# Nanobody recognition of an archaeal UPF0033 domain-containing protein

Target sequence: MRADIVVDARYKSCPGPLIMLFETVKGATSRAFIELLATDPDAVSDVKEWVEAVGHEFLRVDVESDVYAIYVKIR

Starting nanobody, numbered sequentially along the chain: QLQLVESGGGLVQAGGSMRLSCAASGFSRHNWIGWHRQAPGKQRELVAKIFLTLTEYDDSVKGRFTISRDNTKNTVYLQMNSLKVEDTAVYYCAATTAADFDEWAYWGQGTQVTVSS

Computed backbone of the complex, before any changes:
Amino acid sequence: MRADIVVDARYKSCPGPLIMLFETVKGATSRAFIELLATDPDAVSDVKEWVEAVGHEFLRVDVESDVYAIYVKIR
Amino acid sequence: QLQLVESGGGLVQAGGSMRLSCAASGFSRHNWIGWHRQAPGKQRELVAKIFLTLTEYDDSVKGRFTISRDNTKNTVYLQMNSLKVEDTAVYYCAATTAADFDEWAYWGQGTQVTVSS
């Protein structure tokens, strides 16, 4: 799966990954496809809750070698 | 309804301490809550803000002020220690929108803090 933007939030504790996602979304065009990389497992639920609350789309999460690849689409 | 209500202001001598409270009703965990202040004749400035476990401070108050949150009471506090005359201002509790962490969209009425020498 190829994203328009990759945000590397590995080794950051919550809420760091969400803050980094917000900063990226602020500069992104509508319908941007974002891959957020995180190592804190709590980032998955934190991001999902936020994107759904504000009207973006949570697509899925893939896990490989302790890295969560979280996929979001901007509306 | 989203509401922010400040309390705890008053008169204090320089070097003293004071705690402000902000009752924050209707906000989610995805709103920044922050204290801003406005001294007479000056622009309003951010003093401290809190988001989940993350806190940030203006350099002029670091080491003297502490922002904290009690989620069971939906209340955000500003503990102000080692107060200086230049801390005299109206202190406002404010919140961002959940969608825009840079947009301070909700404001309380303010509480006066006066630091005498």

All structures and effects on binding are computed predictions, presumably reasonable but not measured.

## Trial 1: T53S

If T53S is made, binding is expected to be comparable to that of the starting design, which remains the incumbent. Threonine and serine at this CDR2 position both only graze target C14 and P15, so the methyl group seems dispensable. Binder H30 loses its hydrogen bond to target D46 without evident cost.

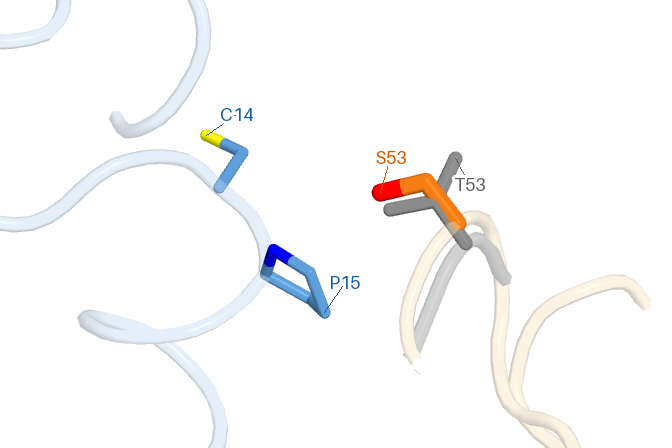
Binder edit T53S near target C14 and P15, with the old side chain gray, the new one orange and target residues blue. The close-ups each come from a single predicted structure, whose polar contacts are dashed; the text follows the consensus of the predictions, so the two can differ.

## Trial 2: F101P

Modeling suggests that F101P greatly loosens binding, and it is rejected. In the incumbent, this CDR3 phenylalanine rests against target F22 and W50. Proline removes the aromatic ring and constrains the backbone, but the variant cannot be placed reliably on the target, so the cause is uncertain.

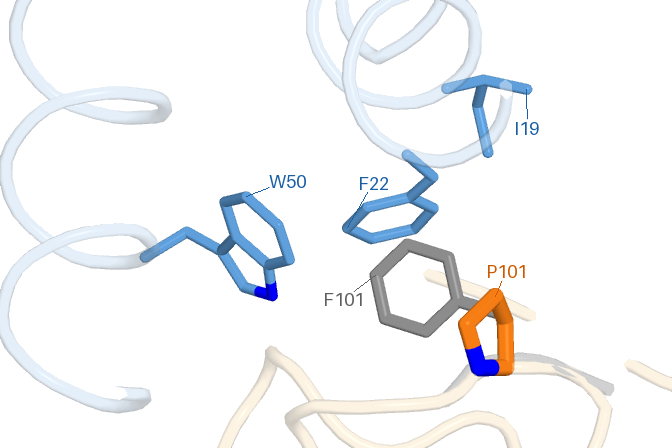
Binder edit F101P with target I19, F22 and W50.

## Trial 3: R29Y

With R29Y, the binder is predicted to hold the target about as tightly as the incumbent does. The CDR1 arginine forms salt bridges with target D46 and E49, whereas tyrosine finds no lasting partner. Binder H30 also loses its contacts, while binder F101 reaches target L18. The salt bridges appear expendable here, though arginine stays.

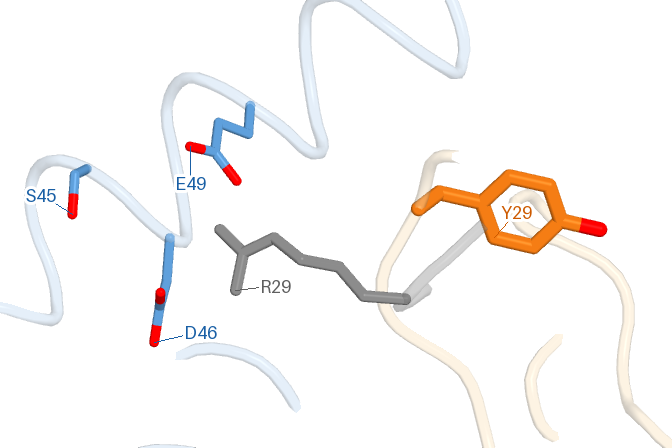
Binder edit R29Y with target S45, D46 and E49.

## Trial 4: F101Y

The binder with F101Y is a far weaker predicted hit than the incumbent and is set aside. Only a hydroxyl is added to the ring that meets target F22 and W50, yet no dependable binding arrangement emerges. This nonpolar patch may accommodate a polar tip poorly.

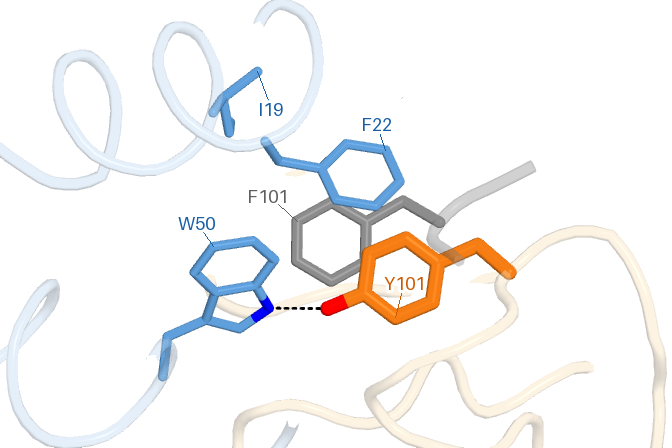
Binder edit F101Y with target I19, F22 and W50.

## Trial 5: A98E

Predicted affinity improves with A98E, and this variant becomes the incumbent. Both residues at this CDR3 position hydrogen-bond to target W50 through the backbone, and binder H30 loses its bond to target D46. The contacts do not explain the gain.

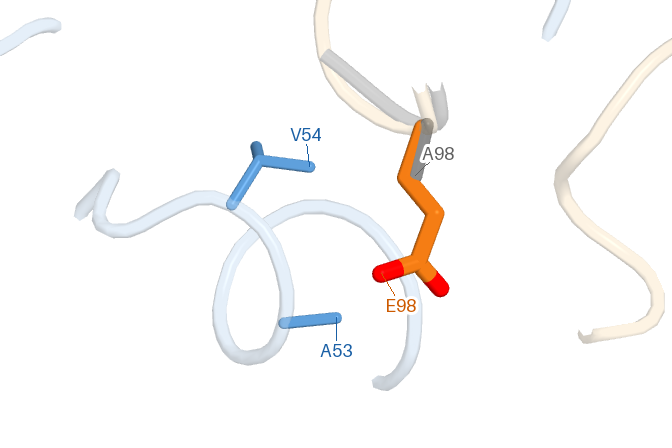
Binder edit A98E with target A53 and V54.

## Trial 6: F101L

Given F101L, the binder is predicted to bind worse, so phenylalanine stays. Leucine still meets target F22 but misses W50. Binder H30 shifts from target W50 to L18 and D46, and binder F51 loses target L18. Hydrophobicity alone seems unable to replace a broad, flat ring.

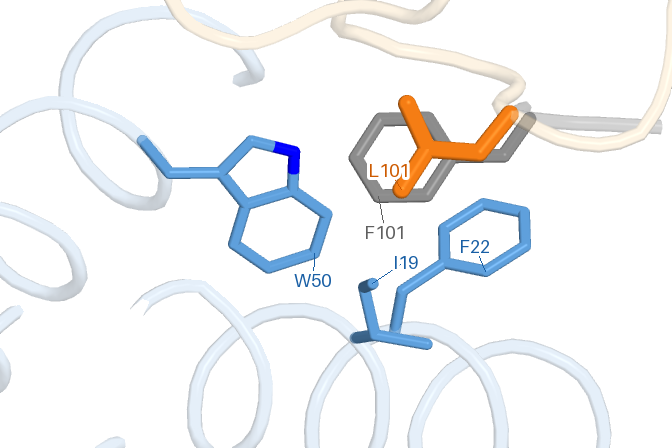
Binder edit F101L with target I19, F22 and W50.

## Trial 7: H30F

If H30F is made, binding is expected to be better, and the edit is carried forward. In CDR1, phenylalanine keeps histidine's contacts with target E49 and W50 and adds L18. A larger, less polar ring plausibly fits the leucine and tryptophan of these target helices better.

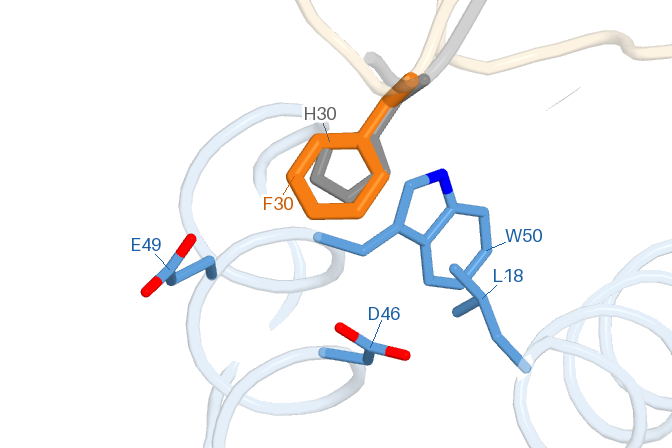
Binder edit H30F with target L18, D46, E49 and W50.

## Trial 8: E98P

The modeled complex suggests that E98P loosens binding, so glutamate remains. The backbone hydrogen bond to target W50 survives, leaving no lost contact to blame. Removing the charge or restricting the CDR3 backbone could be responsible.

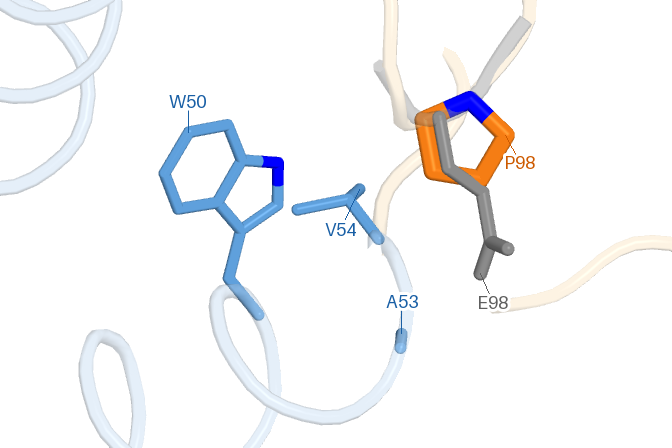
Binder edit E98P with target W50, A53 and V54.

## Trial 9: L52P

With L52P, the binder is predicted to bind more tightly and becomes the incumbent. Proline gives up this CDR2 leucine's contact with target P15, and binder F51 loses target I19. In CDR3, however, D100 now lies against target F22 and forms a salt bridge with target K26. Binder F101 gains target L18, and binder D102 no longer sits near the like charge of target E23. The benefit appears indirect, perhaps because a stiffer CDR2 reseats the binder.

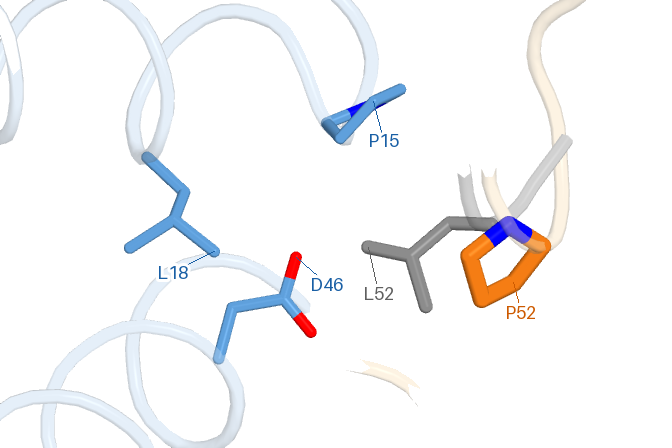
Binder edit L52P with target P15, L18 and D46.

## Trial 10: W32F

The binder with W32F is predicted to be a comparable hit, and the incumbent stands. In this background, either CDR1 ring only brushes target I19, which may be why its size matters little.

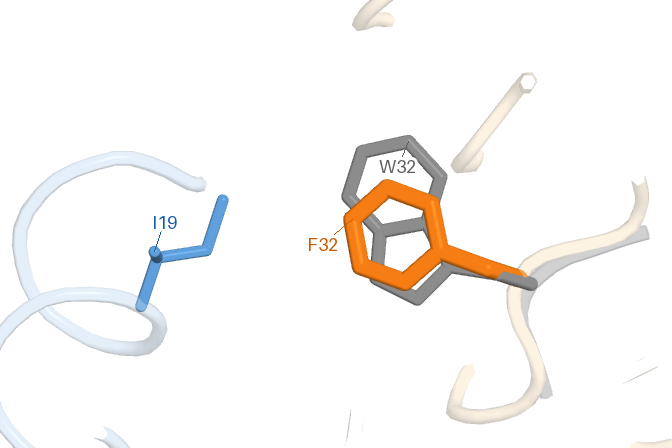
Binder edit W32F with target I19.

## Trial 11: E98S

Predicted affinity is compromised by E98S, and the edit is dropped. Serine preserves the backbone bond to target W50, while binder F51 slips off target L18. Alanine, proline and serine all make that bond yet trail glutamate, suggesting that its charge or length helps in a way the contacts do not reveal.

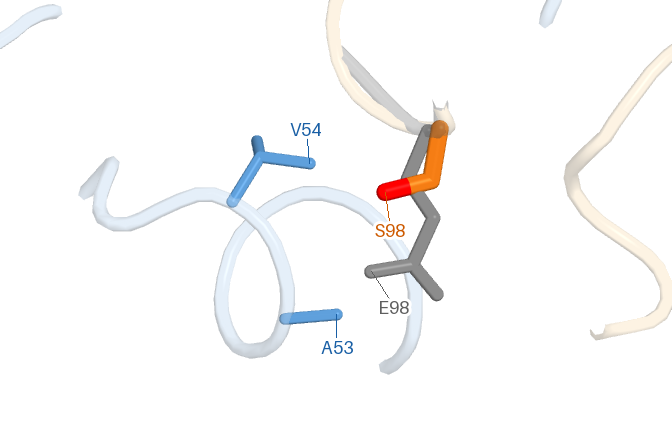
Binder edit E98S with target A53 and V54.

## Trial 12: F101Y

If the present incumbent is given F101Y, it is expected to bind far worse, so it stays unchanged. Phenylalanine spans target L18, F22 and W50, but tyrosine retains only F22. Binder D100 and D102 both leave target F22, and the salt bridge from D100 to target K26 breaks. The hydroxyl probably displaces this stretch of CDR3.

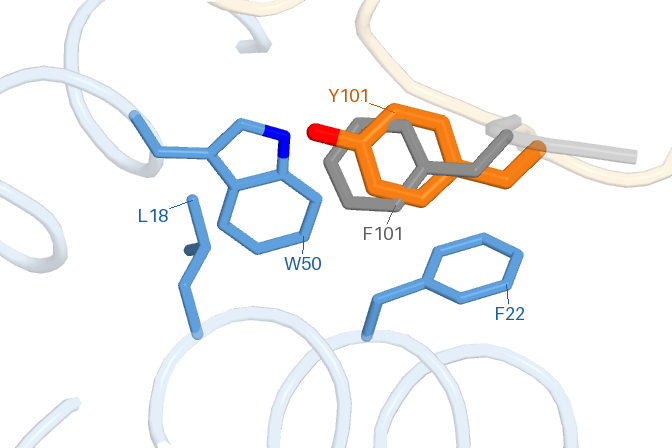
Binder edit F101Y with target L18, F22 and W50.

## Trial 13: F51H

If F51H is made, binding is expected to be poorer, and the edit is not kept. The CDR2 phenylalanine covers P15 in a target loop and L18 in a target helix. Histidine holds only the proline, perhaps being too small or polar for the whole patch.

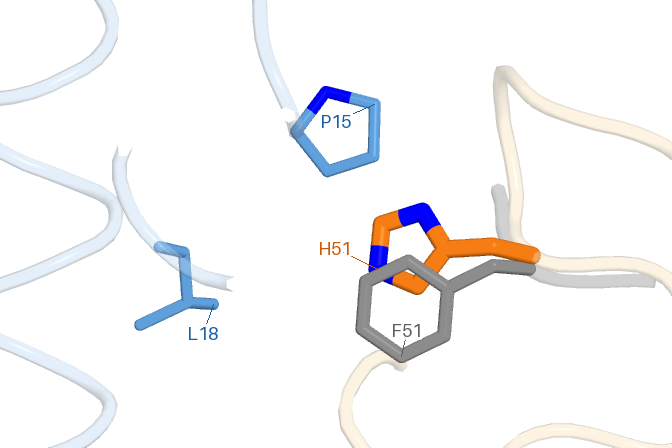
Binder edit F51H with target P15 and L18.

## Trial 14: F30Y

The modeled complex suggests that F30Y loosens binding greatly, so phenylalanine is retained. Tyrosine keeps the contacts with target L18, E49 and W50 and even adds a hydrogen bond to E49. These contacts leave the loss unexplained, though burying the hydroxyl may cost more than the bond repays.

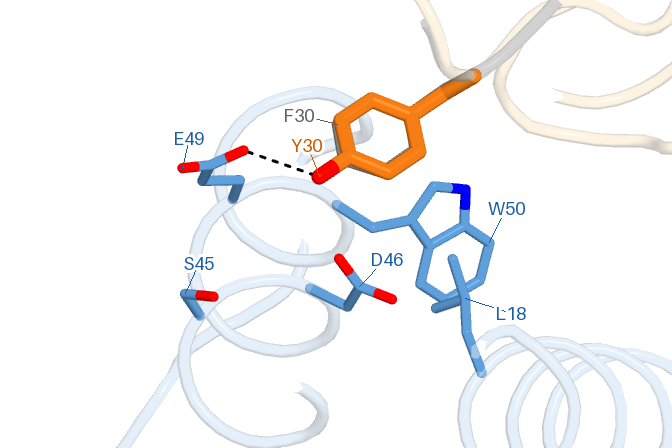
Binder edit F30Y with target L18, S45, D46, E49 and W50.

## Trial 15: F30I

With F30I, the binder is expected to bind much more loosely, and the incumbent stands. Phenylalanine lies across target L18, E49 and W50, whereas the isoleucine variant's placement is too uncertain to interpret. A shorter, branched side chain may be unable to fill the ring's space.

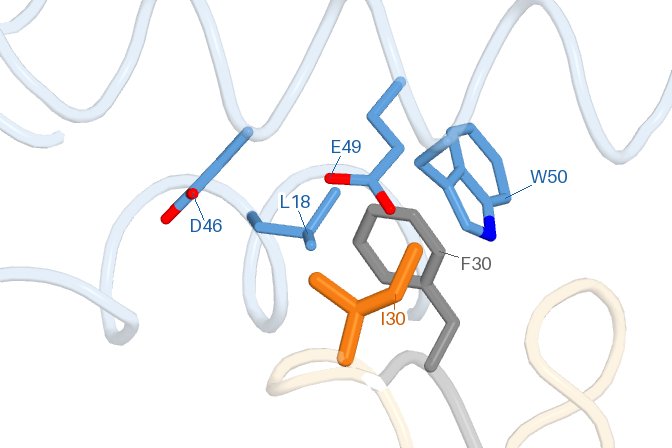
Binder edit F30I with target L18, D46, E49 and W50.

## Trial 16: F101V

The binder with F101V is a far weaker predicted hit and is discarded. Valine keeps target F22 but loses L18 and W50, presumably for lack of reach. Binder F51 moves onto target F22 as binder D100 and D102 leave it.

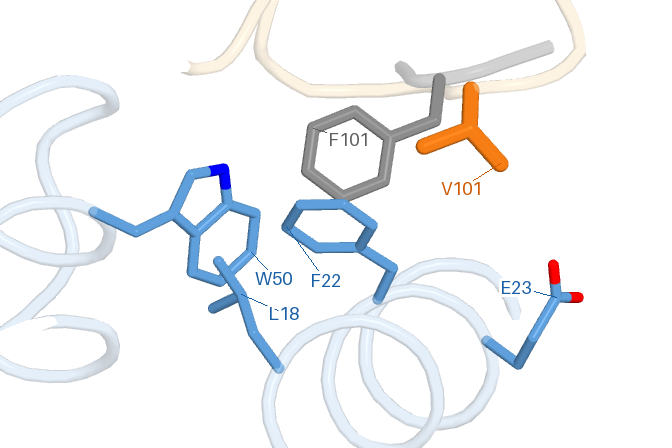
Binder edit F101V with target L18, F22, E23 and W50.

## Trial 17: F101P

Predicted affinity is severely compromised by F101P on this incumbent, and the edit is rejected. Like valine, proline loses target L18 and W50 and keeps F22, where binder F51 replaces binder D100 and D102. The resemblance suggests that the missing ring matters more than backbone rigidity.

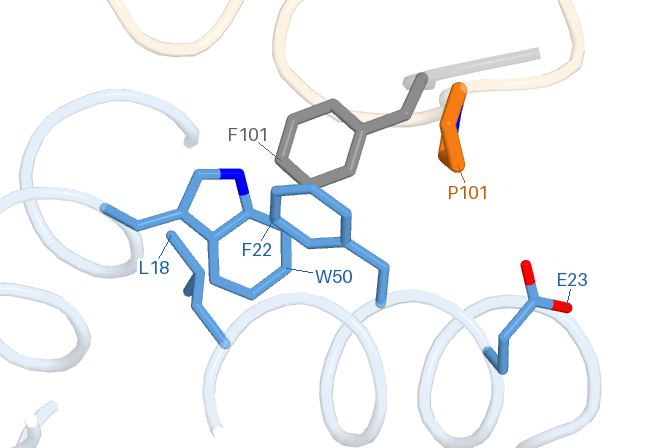
Binder edit F101P with target L18, F22, E23 and W50.

## Trial 18: F51Y

Given F51Y, the binder is predicted to bind worse, so phenylalanine stays. Tyrosine, like histidine, keeps target P15 and loses L18. Since a larger and a smaller ring behave alike, polarity is a plausible common cause.

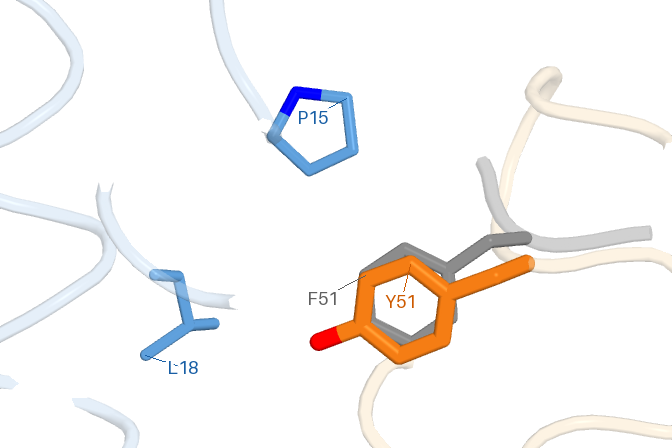
Binder edit F51Y with target P15 and L18.

## What the target wants from a binder

The best design carries H30F, L52P and A98E. It is predicted to bind far better than the start, with a confidently modeled interface.

Final sequence: QLQLVESGGGLVQAGGSMRLSCAASGFSRFNWIGWHRQAPGKQRELVAKIFPTLTEYDDSVKGRFTISRDNTKNTVYLQMNSLKVEDTAVYYCAATTEADFDEWAYWGQGTQVTVSS

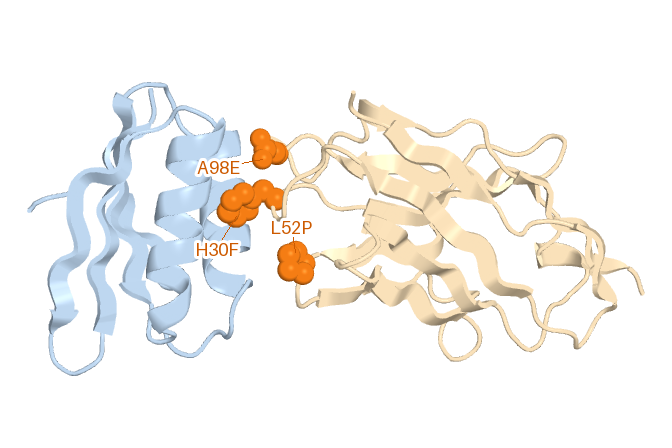
The final complex, with the target pale blue, the binder pale orange and the side chains changed by H30F, L52P and A98E as orange spheres.

The predictions favor three binder phenylalanines gathered around target L18. Binder F101 also covers target F22 and W50, binder F30 covers target E49 and W50, and binder F51 covers target P15. Positions 30 and 101 are the most sensitive. Tyrosine is disfavored at all three, as are histidine at 30 and 51 and the aliphatic side chains tried at 30 and 101.

Around this core, the predictions favor glutamate at binder position 98 and proline at 52, both apparently acting indirectly. Binder D100 and D102 pair with target K26, while binder L54 and A99 touch target P15 and V54 respectively, though none of these four is tested by an edit. Binder positions 29, 32 and 53 each tolerate the one substitution tried. Above all, the predictions favor keeping flat, nonpolar rings on the target's hydrophobic patch, even where a polar substitute offers an extra hydrogen bond.